# Reading a minibinder's interface, edit by edit

The target is the meromycolate extension acyl carrier protein from Gammaproteobacteria.

Target sequence: MNDSVIDETVASLVANLIYQVNGVLPRNIKLEDSLITDLAMDSVELIDLLMRLEEIGVTIPESDISSSLTVADIIQRVQESA

Starting minibinder: SDEYVKELIRVLKRYGLDDEEIAKELVKILVRGLKNESPEELAKGLYRFLRKFPKKVSRERYRKILKDYKKIHKAVEAQ

Predicted complex (target, then binder):
Amino acid sequence: MNDSVIDETVASLVANLIYQVNGVLPRNIKLEDSLITDLAMDSVELIDLLMRLEEIGVTIPESDISSSLTVADIIQRVQESA
Amino acid sequence: SDEYVKELIRVLKRYGLDDEEIAKELVKILVRGLKNESPEELAKGLYRFLRKFPKKVSRERYRKILKDYKKIHKAVEAQ
């Protein structure tokens, strides 16, 4: 039930990774944004994000990769790995 | 077109992808991406590739290949 609690440090880290990948400014990123449909990540940008996450020890399951994958989902996975 | 496939092969050679089986697998995935595969399906293919060959393809080399591929993909979409 702690999955709805957002660690601001993790949220900032994830927002900065997204910014590094496709240039969307952190202040324009909402937790409910889909990476593909709302943030308009193409497949190259998405895999770049996934590789950056793996570099910090976070693996997104392949089954989670879909148009419904959100910023909040990424933050949750990072928090679970801490 | 065949010119974009040739350019893709040049990208792989540029970054020294020496293992023929690994190169064939990556070319197959990237060529499908040029044929209007959905963003999620291409990302899954690339992610599966990365996980299948973690010791054979450095992340830095993979990132460089994909950066150049993105330029090719954008050129195909502009046609």
């Amino acid at each position: 039930m702690n999955d709805s609690v957002i660690d601001e440090t993790v949220a900032s880290l994830v927002a900065n990774l997204i910014y590094q990948v496709n240039g969307v400014l952190p202040r324009n990123i909402k937790l409910e944004d889909s990476l593909i449909t709302d943030l308009a990540m193409d497949s190259v940008e998405l895999i770049d994000l996934l590789m950056r996450l793996e570099e910090i020890g976070v693996t997104i399951p392949e089954s989670d990769i879909s148009s419904s994958l959100t910023v909040a989902d990424i933050i949750q996975r990072v928090q679970e790995s801490a | 077109s065949d010119e974009y496939v040739k350019e893709l092969i040049r990208v792989l050679k540029r970054y020294g992808l020496d293992d023929e089986e690994i190169a064939k697998e990556l070319v197959k995935i990237l060529v499908r991406g040029l044929k209007n595969e959905s963003p999620e399906e291409l990302a899954k293919g690339l992610y599966r590739f990365l996980r299948k060959f973690p010791k054979k393809v450095s992340r830095e080399r993979y990132r460089k290949i994909l950066k150049d591929y993105k330029k090719i993909h954008k050129a195909v979409e502009a046609q």

All structures and outcomes here are computed, so a mutant's rank reflects predicted binding and no measurement.

## V11I, N36G and R48E

The binder's Val11, in helix 1, and Asn36, in a loop, make no lasting contact with the target, while Arg48 in helix 3 forms a salt bridge with target Glu62. What happens when all three change?

The mutant ranks about level with the starting design, which remains the template for further edits. Ile11 and Gly36 stay off the interface, and Glu48 faces Glu62 with a like charge. The bridge seems dispensable, unless the other edits mask its loss.

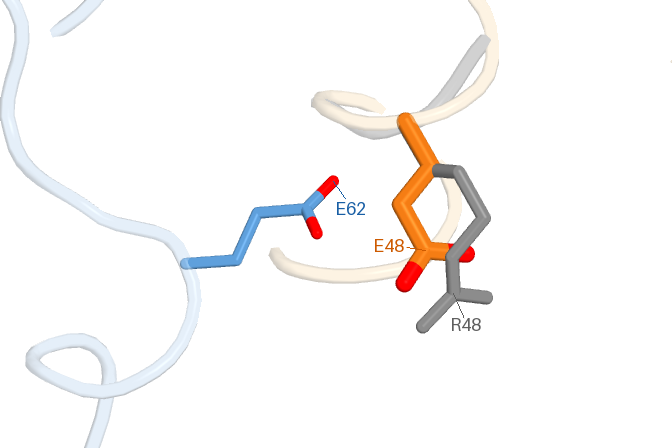
R48E beside target Glu62, with the old side chain in gray, the new one in orange and the target in blue. Throughout, dashed lines are the polar contacts of just the one model drawn; the text follows the consensus of the predictions, so the two can differ.

## F53Y and K70Q

Phe53 in helix 3 lies off the interface. Lys70 in helix 4 pairs with target Asp42 and Glu45 and rests against Val44. How does adding a hydroxyl to one and neutralizing the other fare?

This mutant ranks higher and becomes the template. Tyr53 still makes no contact, while Gln70 hydrogen-bonds to target Asp42 and keeps Val44. A neutral amide apparently serves here, though either edit could explain the gain.

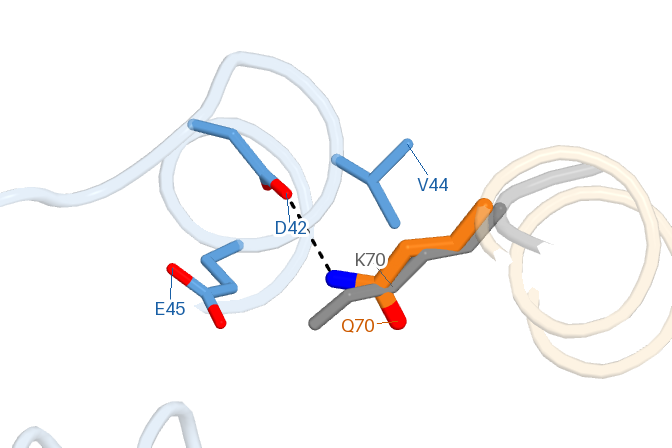
K70Q with target Asp42, Val44 and Glu45.

## R48W, L50F and R59S

The binder's Arg48 pairs with target Glu62, Leu50 in helix 3 touches target Met51, and Arg59 in helix 4 reaches target Met51 and Glu54. Can two aromatic rings and a serine replace them?

The result ranks far lower. Trp48 only grazes Glu62, Phe50 covers Met51 and Glu54, and Ser59 hydrogen-bonds to Glu55. Removing both arginines from an acidic surface may be the cost, but the edits are not separated here.

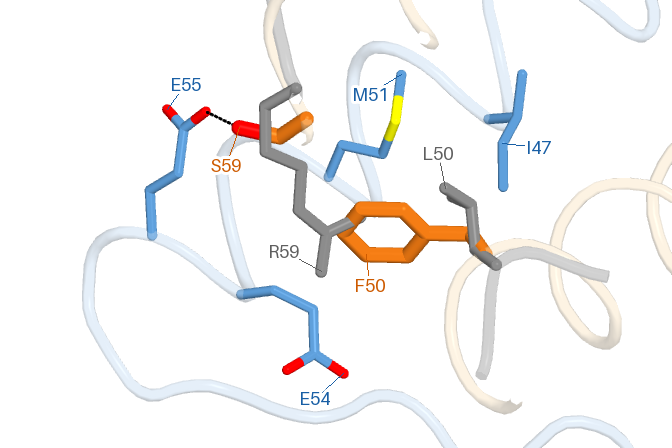
R59S and L50F with target Ile47, Met51, Glu54 and Glu55.

## R63L, L66E and Y69H

In helix 4, Arg63 bridges target Asp48 and Glu55, despite lying near target Arg52. Leu66 brushes target Val44 and Ile47, and Tyr69 leans on Val44. Does the helix accept a new pattern of charge?

The rank drops steeply, and the binder cannot be placed reliably. Lost salt bridges and an acid beside hydrophobic residues are both plausible causes.

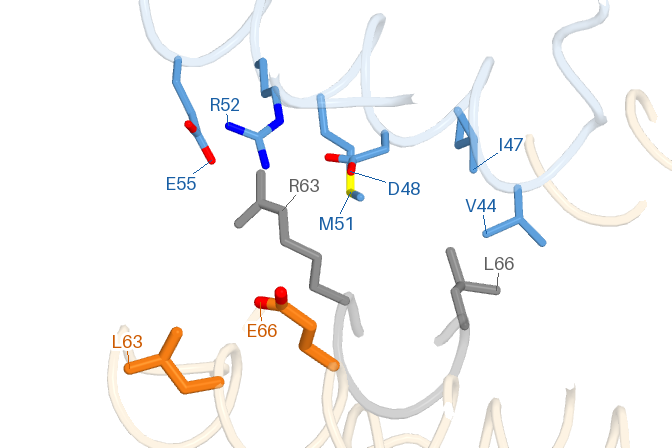
R63L and L66E, laid onto the template's pose, near target Val44, Ile47, Asp48 and Glu55.

## P39T

Pro39, near the start of helix 3, touches target Ile36. What does threonine do in its place?

It ranks lower. Thr39 keeps Ile36, adds target Asp42 and Ser43, and hydrogen-bonds to Ser43 through its backbone. These contacts do not explain the decline.

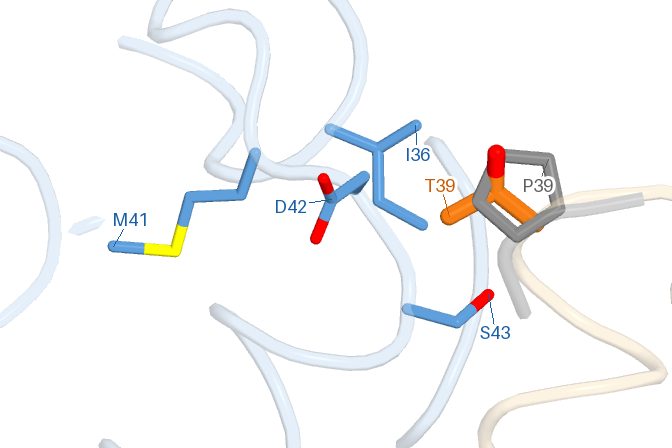
P39T with target Ile36, Asp42 and Ser43.

## R63K

The binder's Arg63 spans target Asp48 and Glu55. Can lysine, also positive, do the same job?

The lysine mutant ranks much lower, with no dependable binding arrangement. Charge alone appears insufficient: arginine's longer reach and broad guanidinium group may be needed to engage both acids.

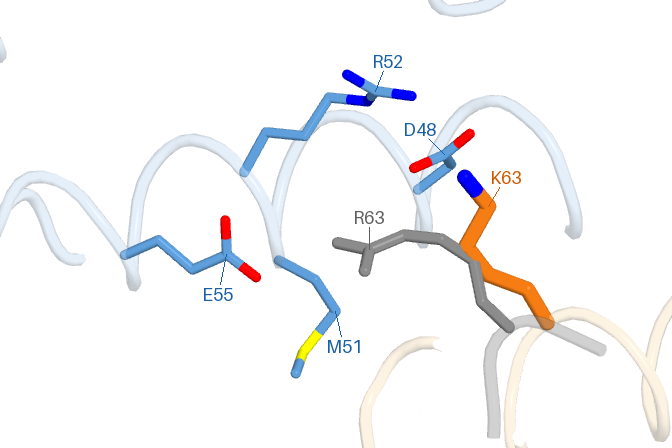
R63K near target Asp48, Arg52 and Glu55.

## R63M

Methionine offers a long, uncharged replacement for the arginine between target Asp48 and Glu55. How does it compare?

It ranks below the template, though by less than lysine does. Met63 lies against target Val44 and Asp48, and the binder's Arg59 picks up the bridge to Asp48. That partial compensation may soften the loss.

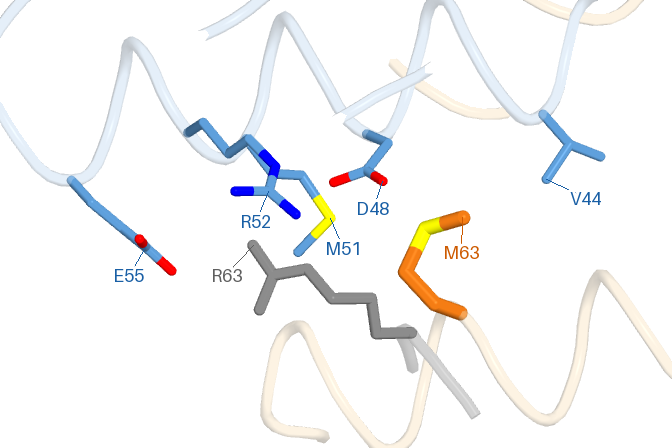
R63M with target Val44, Asp48 and Glu55.

## L50F

The binder's Leu50 touches target Met51. What does phenylalanine do here without accompanying edits?

It ranks higher, and the edit joins the template. Phe50 keeps Met51 and extends to target Glu54, while binder Leu66 settles against target Ile47. The ring probably covers this surface more fully, which points to R48W or R59S as the earlier triple mutant's trouble.

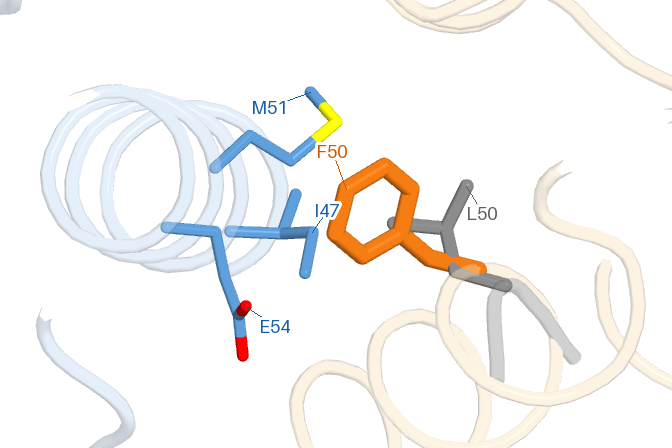
L50F with target Ile47, Met51 and Glu54.

## R63E and Q70Y

Arg63 holds target Asp48 and Glu55, and Gln70 meets target Asp42 and Val44. What follows from a charge reversal and a bulky ring?

A far lower rank follows, and the complex's geometry becomes uncertain. Glu63 would be expected to repel both acids, although Tyr70 may share the blame.

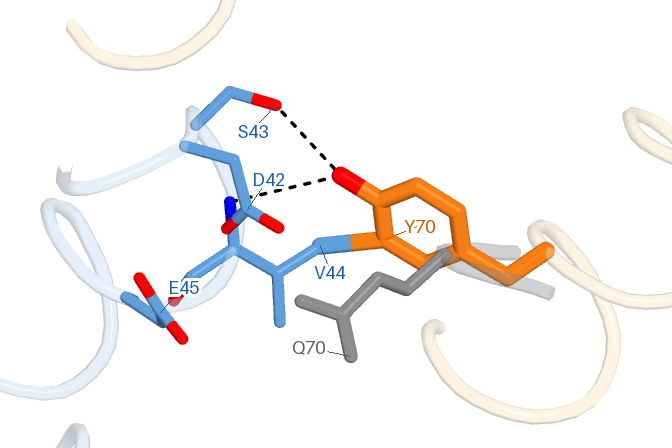
Q70Y near target Asp42, Val44 and Glu45.

## P39E, L46F and Q70E

In this template, Pro39 only skims target Ser43, Leu46 in helix 3 touches target Ile47, and Gln70 bonds to target Asp42. How do two acids and a ring fit?

The mutant ranks far below the template. Glu39 touches Asp42 and hydrogen-bonds to Ser43, and Phe46 meets Ser43 and Ile47, but Glu70 loses its hold on the target. Repulsion between Glu70 and Asp42 is one possible contributor.

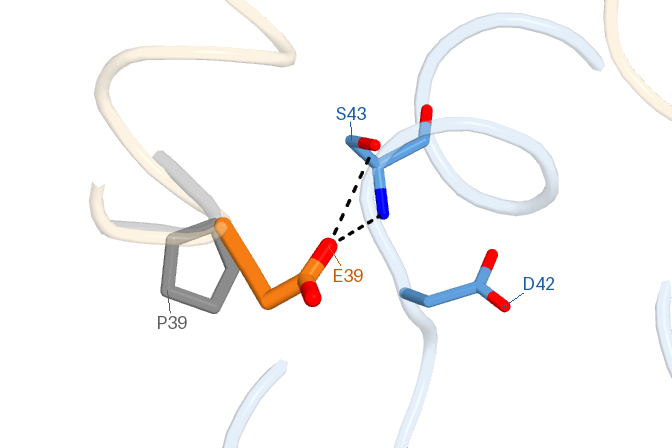
P39E with target Asp42 and Ser43.

## E40D and Y62R

Glu40 in helix 3 rests on target Ile65 and Ser66, and Tyr62 in helix 4 on target Met51. Is a shorter acid paired with a new arginine a good trade?

The pair ranks much lower. Asp40 exchanges Ile65 for Ile36, and Arg62 keeps Met51 while bridging to target Glu55. Binder Ala43 and Phe50 each lose a contact, so disturbed packing may outweigh the new bridge.

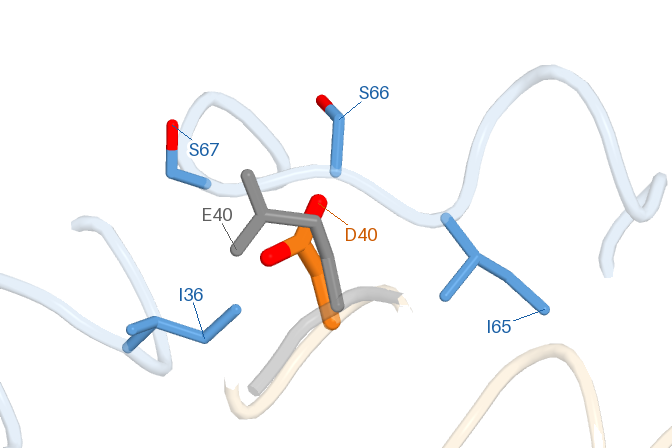
E40D with target Ile36, Ile65 and Ser66.

## R51L

The binder's Arg51, in helix 3, forms a salt bridge with target Glu54. Can leucine stand in?

On this template it ranks far lower. Leu51 still touches Glu54 but cannot pair with its charge, which probably matters with these neighbors.

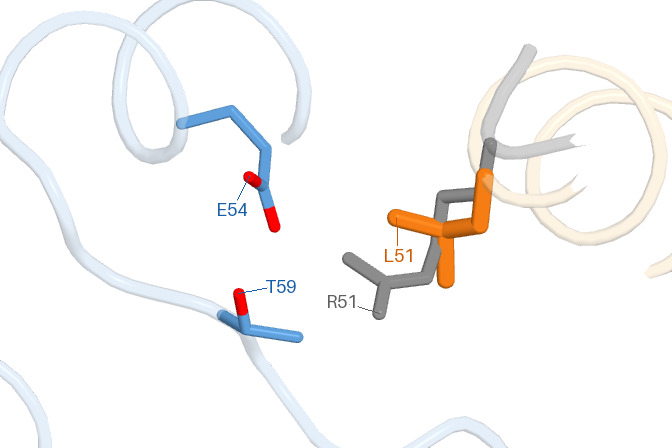
R51L with target Glu54 and Thr59.

## P39E

Pro39 makes only glancing contact with target Ser43. What does glutamate do by itself?

The rank falls sharply, and the binder's placement is unreliable. With no trustworthy contacts to inspect, the cause remains unclear.

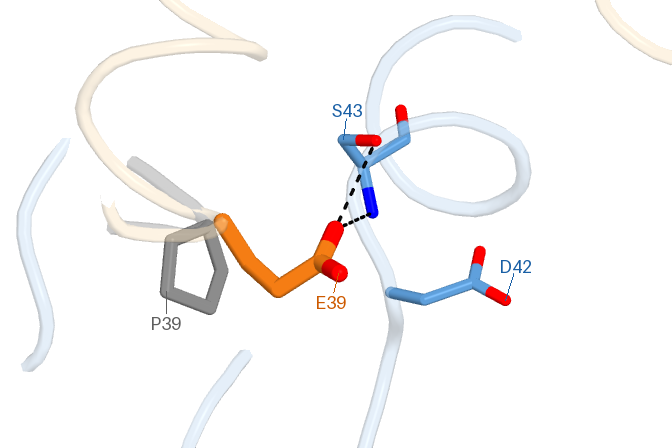
P39E near target Asp42 and Ser43.

## P54K

The binder's Pro54, in helix 3, has no regular partner on the target. Does a lysine there make a difference?

This mutant ranks higher and is the new template. Lys54 forms a salt bridge with target Glu54, and binder Arg59 gains one with Glu55. The added charge likely complements this acidic patch, and removing proline may also ease the helix.

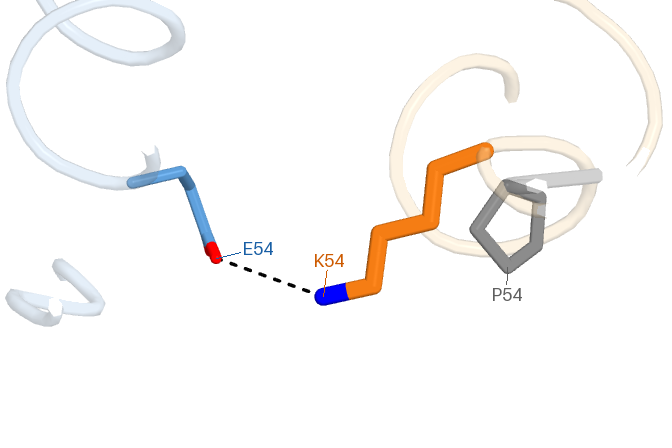
P54K with target Glu54.

## E40R and R48Q

Glu40 touches target Ser66, and Arg48 pairs with target Glu62. What if the first turns positive and the second neutral?

Together they rank much lower. Arg40 reaches Ile65 and Ser66, Gln48 touches Glu62 without a bridge, and binder Lys44 loses Glu62. Since a mutant carrying R48E held its rank, suspicion falls more on Arg40, though neither edit is isolated.

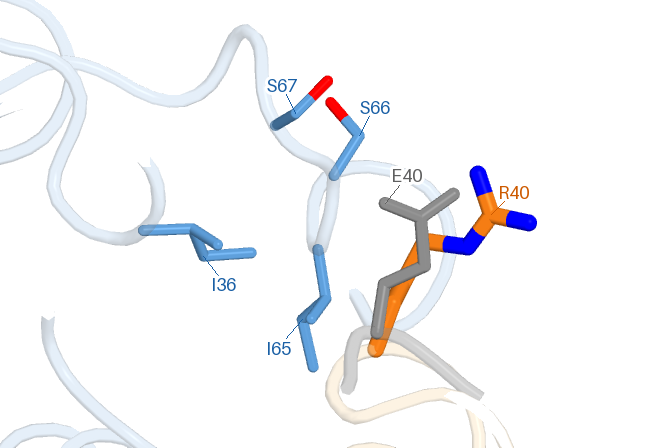
E40R with target Ile65, Ser66 and Ser67.

## P39E with Lys54 present

Pro39 now makes a backbone hydrogen bond with target Ser43. How does glutamate fare on this template?

Again it ranks far lower. Glu39 touches target Asp42 and hydrogen-bonds to both the side chain and backbone of Ser43. These favorable-looking bonds leave the drop unexplained.

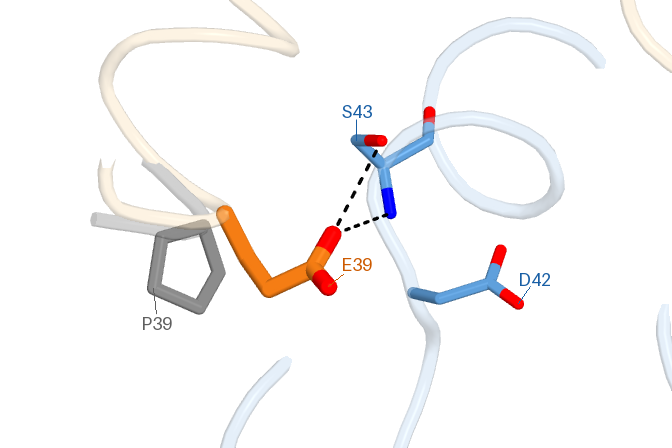
P39E with target Asp42 and Ser43.

## A43R and K74P

Ala43 in helix 3 sits against target Ser43, and Lys74 in helix 4 brushes target Asp42. How do a long side chain and a proline fit?

The mutant ranks far lower. Arg43 reaches target Ile36 as well as Ser43, and Pro74 makes no contact. The binder moves on the target, with Pro39 and Leu42 losing Ser43. Crowding by arginine or a helix bent by proline could be responsible.

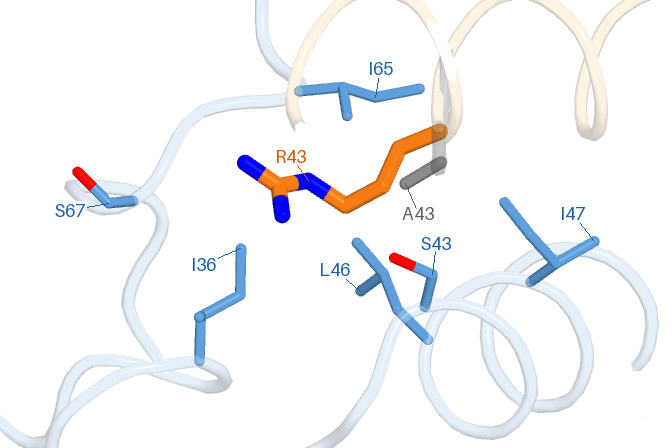
A43R with target Ile36, Ser43 and Ile65.

## L46Y

The binder's Leu46 lies against target Ile47. Is there room for tyrosine?

Tyrosine ranks lower. It touches target Ser43 as well as Ile47, but binder Pro39 loses its bond to Ser43 and Tyr47 loses target Glu62. The ring may nudge helix 3 out of position, consistent with the decline of the mutant carrying Phe46.

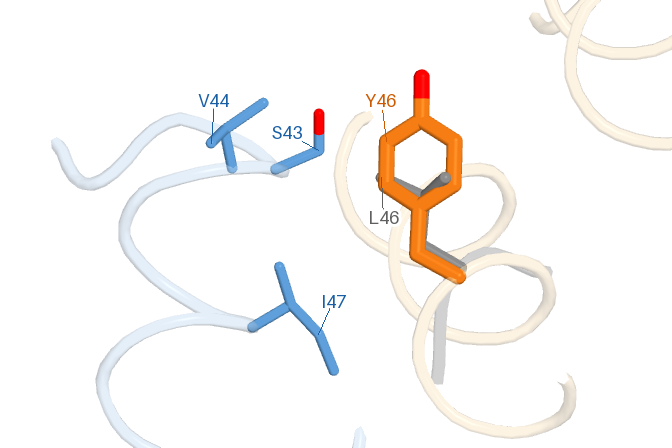
L46Y with target Ser43, Val44 and Ile47.

## P39E, Y47Q and R51L

Pro39 bonds to target Ser43, and Arg51 pairs with target Glu54. Between them, Tyr47 nestles among target Ile47, Leu50, Ile60, Glu62 and Ile65, hydrogen-bonding to Ile60's backbone. What happens when all three change?

The combination ranks higher and becomes the template. Gln47 keeps the backbone bond and most of the packing, Glu39 hydrogen-bonds to Ser43, and Leu51 moves to target Thr59. Binder Ala43 gains a backbone bond to Ser43 and contact with target Ile65.

P39E and R51L each ranked far lower alone, so context matters. The slimmer glutamine may let helix 3 seat differently, while Lys54 may cover for Arg51 at target Glu54. Y47Q is never tried alone, so the credit belongs to the combination.

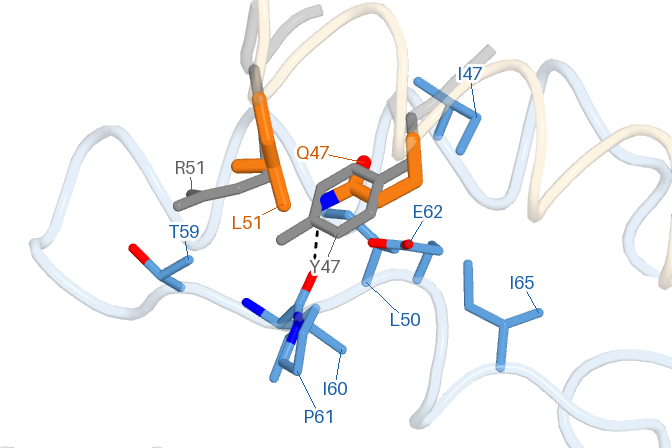
Y47Q and R51L with target Ile47, Leu50, Thr59, Ile60, Glu62 and Ile65.

## The resulting design

The best design carries P39E, Y47Q, L50F, R51L, F53Y, P54K and K70Q. It ranks far above the start, with a confidently predicted interface.

Final sequence: SDEYVKELIRVLKRYGLDDEEIAKELVKILVRGLKNESEEELAKGLQRFFLKYKKKVSRERYRKILKDYQKIHKAVEAQ

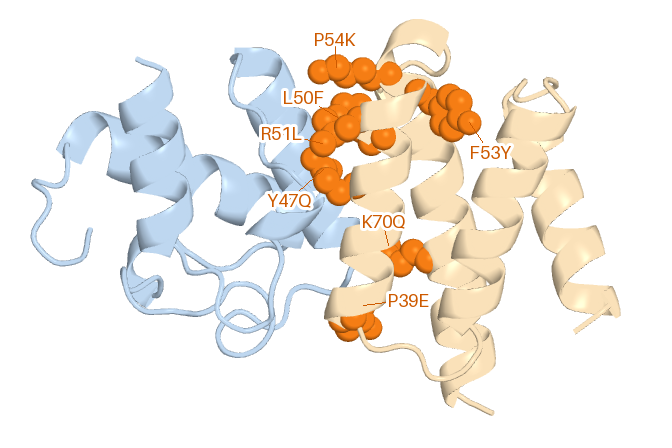
The final complex, with the target pale blue, the binder pale orange and the changed side chains as orange spheres.

## What this target wants

The predictions favor a binder whose helices 3 and 4 cover the target's hydrophobic Val44, Ile47, Leu50, Met51 and Ile65 while supplying positive charge to the acids alongside. Arginine is preferred at binder position 63, between target Asp48 and Glu55, and even lysine substitutes poorly. Lys54 suits target Glu54, and Arg59 adds a bridge to Glu55.

For packing, the favored design places Phe50 and Tyr62 against target Met51, and Leu46 and Leu66 against target Ile47. It keeps a small Ala43 near target Ser43, Glu40 beside target Ser66, and a neutral Gln70 at target Asp42. Gln47, bonded to the backbone of target Ile60, is favored as a set with Glu39 and Leu51.

The predictions argue against replacing Arg63, putting a ring at position 46, or introducing Glu39 or Leu51 alone. Bulk at 43 and acids at 66 or 70 are also suspect, though tested only alongside other edits. Extra contacts do not guarantee a higher rank, so each side chain is best judged with its neighbors.